# Tuning a nanobody against a Tissierellia methyltransferase

The surface this nanobody covers, on a SAM-dependent methyltransferase from Tissierellia, is mostly helical and mixes hydrophobic side chains with charged ones. CDR2 lies against the helices, while CDR3 also reaches neighboring strands and loops.

Target sequence: MISLRLNEICNLVDKNSIVADIGTDHGIIPMMLSKNCISKKIIATDISKNSLEKLEKKLILNDNITNIETRVSDGLDCLDEFEVDTIIISGMGGILIKEILERNLNIAKSANYLILSPNNSLDVLRKILYENNFFIEKEKDVFENQKYYQILKVKRGKDFYKNEYEYLYGKLLIKNKSENLKLFLENEIKKYESILEKINIESKDNERILELNGLIDEIRGILSEF

Starting nanobody: QVQLQESGGGLVQPGGSLRLSCAASGRTGSINTASWFRQAPGKEREFVATAIWTRNFTFYADSVQGRFTVSRDNAKNTVYLQMNSLKPEDTAVYYCAIDLEGDYPGEFAYWGQGTQVTVSS

Predicted complex (target, then binder):
Amino acid sequence: MISLRLNEICNLVDKNSIVADIGTDHGIIPMMLSKNCISKKIIATDISKNSLEKLEKKLILNDNITNIETRVSDGLDCLDEFEVDTIIISGMGGILIKEILERNLNIAKSANYLILSPNNSLDVLRKILYENNFFIEKEKDVFENQKYYQILKVKRGKDFYKNEYEYLYGKLLIKNKSENLKLFLENEIKKYESILEKINIESKDNERILELNGLIDEIRGILSEF
Amino acid sequence: QVQLQESGGGLVQPGGSLRLSCAASGRTGSINTASWFRQAPGKEREFVATAIWTRNFTFYADSVQGRFTVSRDNAKNTVYLQMNSLKPEDTAVYYCAIDLEGDYPGEFAYWGQGTQVTVSS
């Protein structure tokens, strides 16, 4: 059974692309891209030699797969500028992705696309993308194994953010009325309302109560556009 | 499945301090939201403190404001309640509830079994 998250990542990759998969782990994305004839060439990277050895063993057993190359690397360090069309970074926290991009920004900007799926800290990642003149062309989201994930397809360009919550939730997911985002926000508002109810037993005029009401009203405002 | 274990309770004299821990196991992830509750004998469970770290929000019940502090250590998947200047009225079983970033079943997904704090002269 194919992971919903990994399938959506692969669906964002352009046909005939040259792809680097950063932190490939066991090489699931490279194998998917090769077996489905999506990418012309895949560079599978990981800081762990042991993880790459597992992929290399799979490649020996699948001698009809000839377009995957492995490289031991920390982030983008093993790539040259313009070597790849697409850089995939998934399964890492948003702060680590930010650090990887910042360390080799010239390499990151040389690709046609970045496909990013952080495990957390989406707002941090979106802010660094915005600050470095990256434009988010597409956003996808999924629920898998009781976790909400987002996937960003990113290129060079100037973006625009009107509200701080757009960094956290994604302005394209809001605009496109993502059903997964709607369900996520509905549960967030229930969580905040439950907290507010418990706090209101203690004080109704506290500055903190007004702050939490503001967060609830923000989410209600977003949901009203759905 | 995530399991929570509270610890750090015990017997302490008035004016003393304790640090409660609430450790999550069974799944990785950043702790986003934590709340602490307490229940004294014969009383209803009452709210103590909450934090929503993705929203930079914290709140403390009036009875503990300025004496208690909530914090987290994501590397250890642990939430803390630092309790200073303890009073006999702080005597209760303390419970934590947490939510991980990205998880979603509505309210707090995970609850602990509680840890006893006794403050007596």

All structures and effects here come from computer prediction, and none is measured. Numbering is sequential along each chain, without an antibody scheme. Each candidate is built from and compared with the reference, the best design so far.

## 1. Phe57 to Arg, Gly106 to Ser

In CDR2, Phe57 packs against target Ile199, Arg208, Glu211 and Leu212. In CDR3, Gly106 grazes target Asn187 and Lys191. With both mutations, the complex is predicted to be far less stable.

Arg57 forms a salt bridge with target Glu211, and Ser106 meets target Lys190. The ion pair probably cannot replace the ring's broad packing.

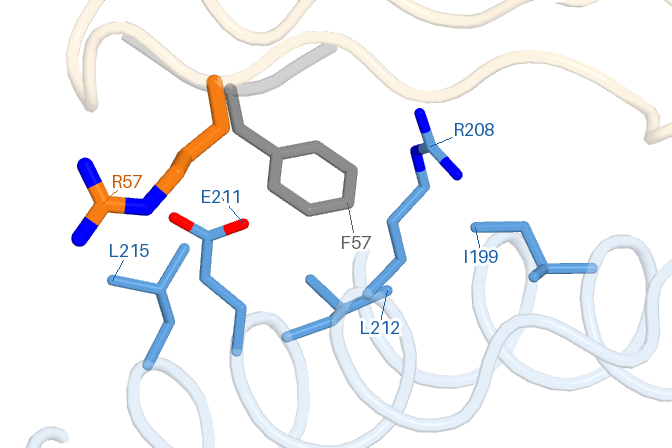
Phe57 to Arg near target Ile199, Arg208, Glu211 and Leu212, with the old side chain gray, the new one orange and target residues blue. Dashes in these pictures mark polar contacts in a single prediction; the text goes by what most predictions agree on, which may be fewer bonds.

## 2. Asn56 to Pro, Phe57 to Asn

Asn56 only brushes target Glu211, beside the patch that Phe57 covers. With this pair, the binder's modelled hold loosens greatly.

No reliable pose emerges. A small polar residue may leave the patch uncovered, and proline may distort the loop.

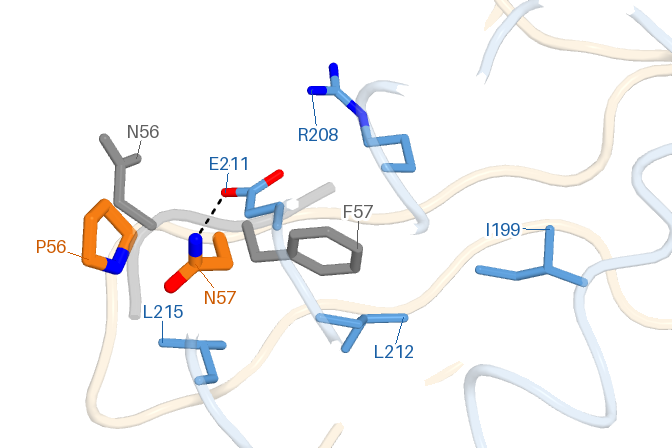
Phe57 to Asn and Asn56 to Pro near target Ile199, Glu211 and Leu212.

## 3. Arg55 to Leu, Phe57 to His

Arg55 rests on target Leu168 and Leu215 and pairs with target Glu218, while Phe57 covers its usual patch. Predicted affinity goes sharply down.

The binder's placement is uncertain. Leucine cannot form the salt bridge and histidine is more polar than phenylalanine, so either could contribute.

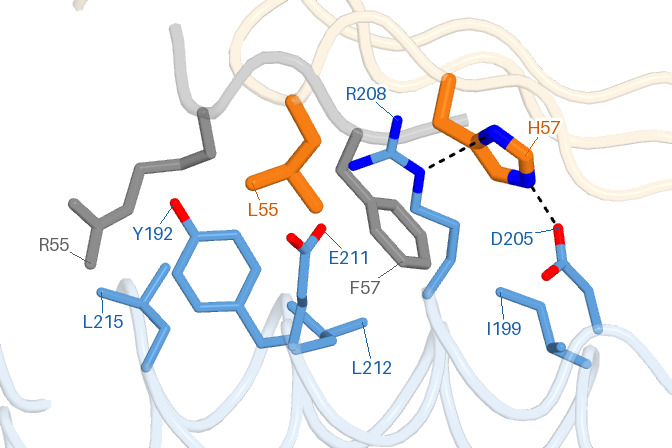
Phe57 to His and Arg55 to Leu near target Ile199, Leu212 and Leu215.

## 4. Thr28 to Ala, Thr33 to Ala, Ile52 to Leu

In CDR1, Thr28 skims target Lys147, and Thr33 skims target Lys191 and Ile195. In CDR2, Ile52 sits against target Tyr192 and Ile195. This variant is expected to bind less strongly.

Ala28 and Leu52 keep the same partners, while Ala33 no longer reaches target Ile195. So small a change in contacts does not clearly explain the result.

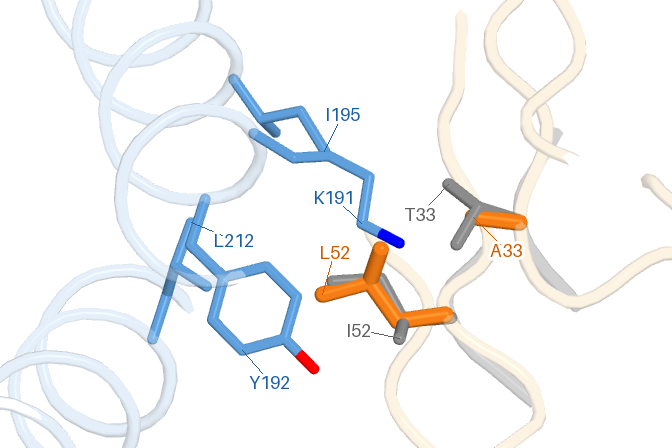
Ile52 to Leu and Thr33 to Ala near target Lys191, Tyr192 and Ile195.

## 5. Ile52 to Lys, Gly106 to Lys, Glu107 to Leu

Ile52 contacts target Tyr192 and Ile195. Gly106 lightly touches target Asn187 and Lys191, as Glu107 does target Ser194. Computed affinity after these mutations is much reduced.

The prediction settles on no dependable arrangement. Plausibly, Lys52 brings charge into a hydrophobic contact, and both new lysines repel target Lys191.

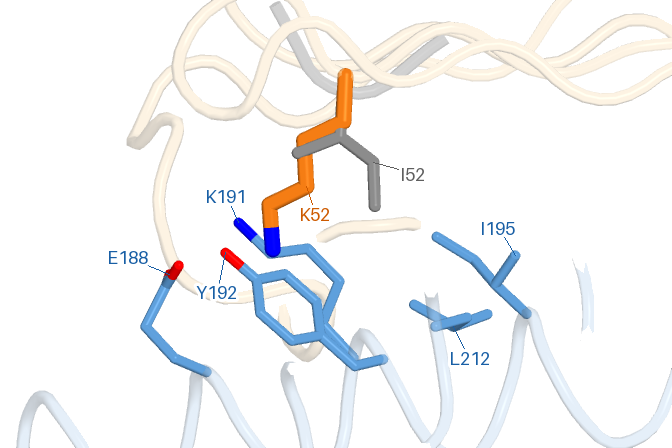
Ile52 to Lys, overlaid on the reference pose, near target Lys191, Tyr192 and Ile195.

## 6. Phe57 to Leu, Phe108 to Trp

Phe57 spans the patch around target Ile199 and Leu212, and Phe108 in CDR3 leans on target Ile195. If the binder takes both mutations, the modelled complex becomes less stable.

Trp108 retains its contact. Leu57 packs only against target Glu211, although binder Phe59 gains target Leu212. Hydrophobicity alone may be insufficient at position 57.

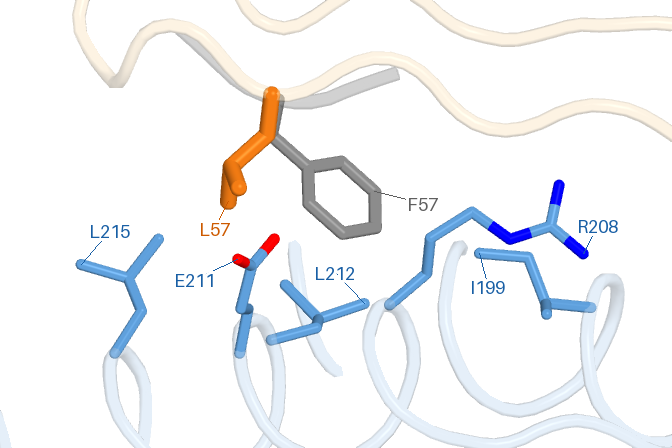
Phe57 to Leu near target Ile199, Arg208, Glu211 and Leu212.

## 7. Asp103 to His, Tyr104 to Trp

In CDR3, Asp103 makes a salt bridge with target Lys147, and Tyr104 lies on target Leu183 and Asn187. With these mutations, the predicted hold tightens, and this candidate becomes the reference.

His103 packs against target Lys147. Trp104 contacts target Phe143 and Leu183 and forms a backbone-to-backbone hydrogen bond with target Gln146. Together, these contacts seem to outweigh the lost salt bridge.

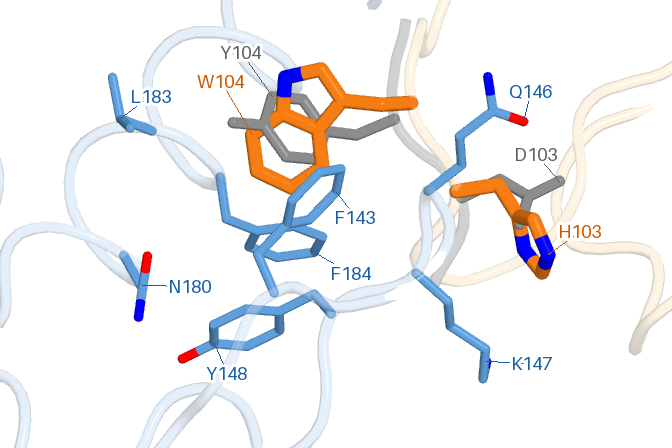
Tyr104 to Trp and Asp103 to His near target Phe143, Gln146, Lys147 and Leu183.

## 8. Phe57 to Gln, Asp99 to Gln

Phe57 still covers target Ile199 and Leu212, and Asp99 in CDR3 pairs with target Lys191. Predicted affinity falls steeply.

There is no trustworthy pose to inspect. Removing both an aromatic ring and a complementary charge probably weakens separate parts of the interface.

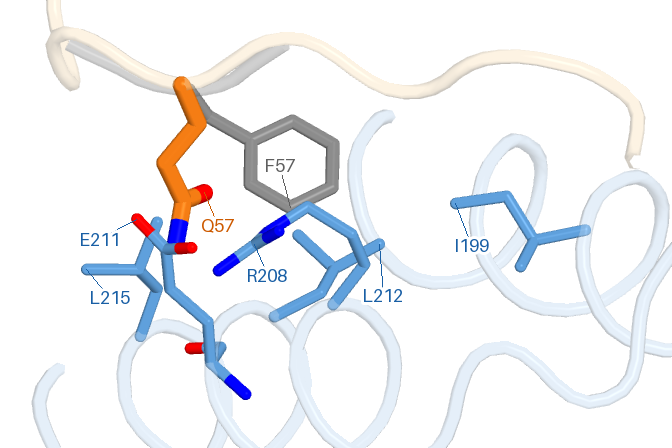
Phe57 to Gln, overlaid on the reference pose, near target Ile199, Glu211 and Leu212.

## 9. Phe57 to Tyr, Phe59 to Pro

Both rings contact target Ile199 and Arg208, with Phe59 also reaching target Ser203. The variant is predicted to bind far less strongly.

Its position on the target is unresolved. Proline removes a ring and a backbone hydrogen-bond donor, so the tyrosine may not be responsible.

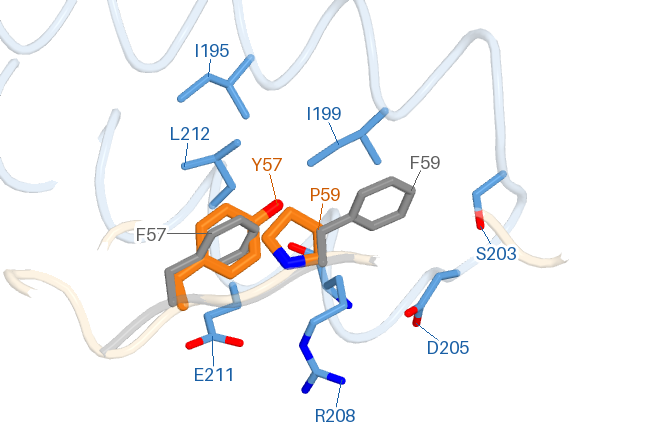
Phe57 to Tyr and Phe59 to Pro, overlaid on the reference pose, near target Ile199, Ser203 and Arg208.

## 10. Ser30 to Arg, Asp99 to Leu, Gly102 to Asn

Ser30 hydrogen-bonds to target Asn120, Asp99 pairs with target Lys191, and Gly102 bonds backbone to backbone with target Tyr148. Expected affinity after these mutations is reduced.

Arg30 packs on target Asn120 and bonds to target Ser121. Asn102 keeps the backbone link and adds contacts with target Asn119 and Tyr148. However, Leu99 merely rests against target Lys191, binder Glu101 loses its backbone bond to target Lys147, and binder Arg55 leaves target Tyr192. These losses may outweigh the additions.

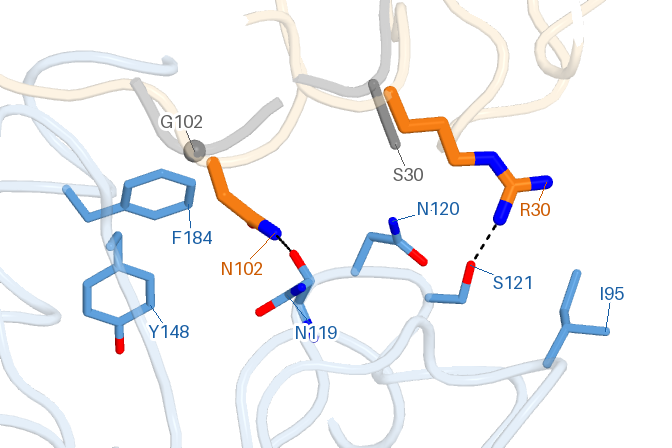
Gly102 to Asn and Ser30 to Arg near target Asn119, Asn120, Ser121 and Tyr148.

## 11. Ile52 to Tyr, Glu101 to Gln

Ile52 nestles against target Tyr192 and Ile195. Glu101 contacts target Asn120 and bonds through its backbone to target Lys147. Given both mutations, the complex is computed to be much less stable.

No convincing pose results. Tyrosine may be too bulky here, though the lost charge at 101 could also matter.

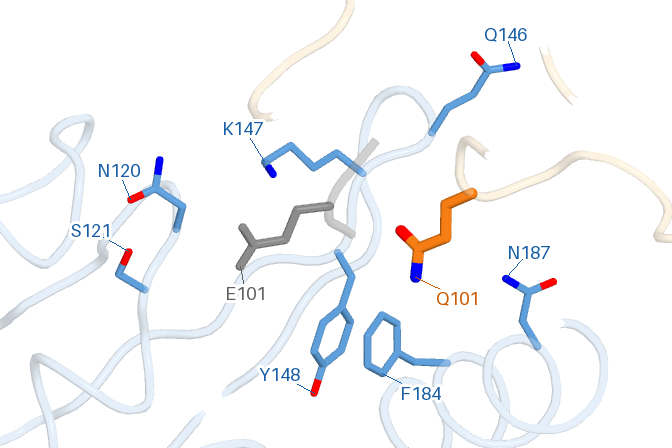
Glu101 to Gln, overlaid on the reference pose, near target Asn120, Ser121 and Lys147.

## 12. Phe57 to Leu, Pro105 to Val

Phe57 occupies the patch around target Leu212, while Pro105 just reaches target Asn187. With this pair, the predicted hold loosens considerably.

Leu57 again packs only against target Glu211, and Val105 finds no lasting partner. Other contacts shift, with binder Phe59 and Asp62 both losing target Ser203. Leucine's similar retreat in two candidates suggests it fits poorly.

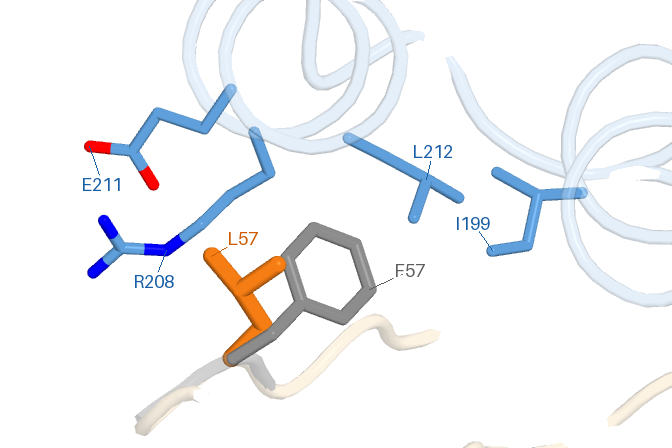
Phe57 to Leu beside target Ile199, Arg208, Glu211 and Leu212.

## 13. Asn32 to Asp, Trp104 to Val

Asn32 in CDR1 grazes target Lys191. Trp104 packs against target Phe143 and Leu183, with its backbone bonded to target Gln146. Predicted affinity goes up, making this candidate the reference.

Asp32 forms a salt bridge with target Lys191, despite the like charge of target Glu188 nearby. Val104 gives up target Leu183 but keeps Phe143 and the backbone bond, and packs against Gln146. The ion pair may help, and a large ring appears unnecessary at 104.

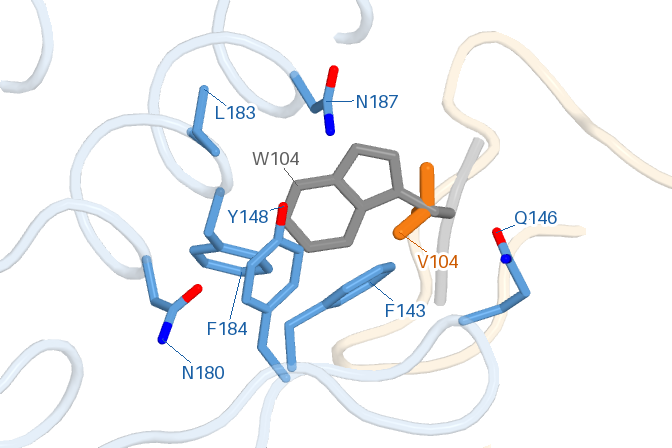
Trp104 to Val near target Phe143, Gln146 and Leu183.

## 14. Thr33 to Ile, Pro105 to Gly, Glu107 to Asp

Thr33 packs against and hydrogen-bonds to target Lys191, while Pro105 and Glu107 have no persistent contacts. This variant is expected to bind more strongly and becomes the reference.

Ile33 packs against target Lys191 and Ile195, whereas Gly105 and Asp107 touch the target only lightly. Binder His103 gains a backbone bond to target Lys191, and binder Phe108 reaches target Lys198, although Asp32 loses its salt bridge. Fuller hydrophobic packing and a more flexible CDR3 may both contribute.

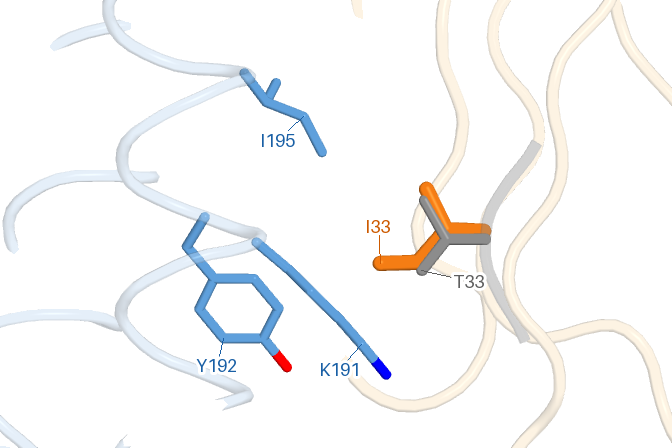
Thr33 to Ile near target Lys191, Tyr192 and Ile195.

## The resulting design

Candidate 14 is the best overall, with a confidently modelled interface and predicted binding far stronger than the starting nanobody's. It carries Asn32 to Asp, Thr33 to Ile, Asp103 to His, Tyr104 to Val, Pro105 to Gly and Glu107 to Asp.

Final nanobody: QVQLQESGGGLVQPGGSLRLSCAASGRTGSIDIASWFRQAPGKEREFVATAIWTRNFTFYADSVQGRFTVSRDNAKNTVYLQMNSLKPEDTAVYYCAIDLEGHVGGDFAYWGQGTQVTVSS

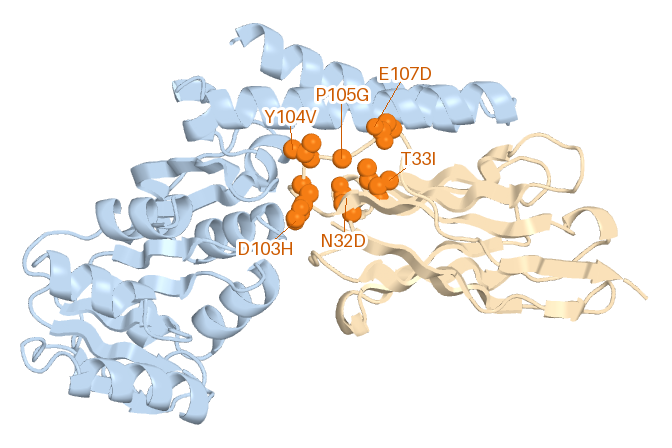
The final complex, with the target pale blue, the binder pale orange and side chains that differ from the start as orange spheres.

## What this target wants

The predictions favor hydrophobic cover along the helical surface: binder Ile33, Ile52 and Phe108 around target Ile195, and binder Phe57 and Phe59 over target Ile199 and Arg208. Framework Phe37 and Phe47 rest on target Lys198, and binder Arg55 supplies a long, positive side chain for target Glu218.

In CDR3, they favor backbone bonds from Gly102 to target Tyr148 and from position 104 to target Gln146, with a hydrophobic side chain at 104 against target Phe143. Valine is large enough. They also support keeping Asp99 beside target Lys191 and Glu101 beside target Asn120.

The predictions argue against replacing Phe57 or Ile52, especially with charged or polar residues, and against proline at 56 or 59. They also caution against trading broad packing for a salt bridge. Because every candidate combines mutations, these preferences for individual positions remain inferences.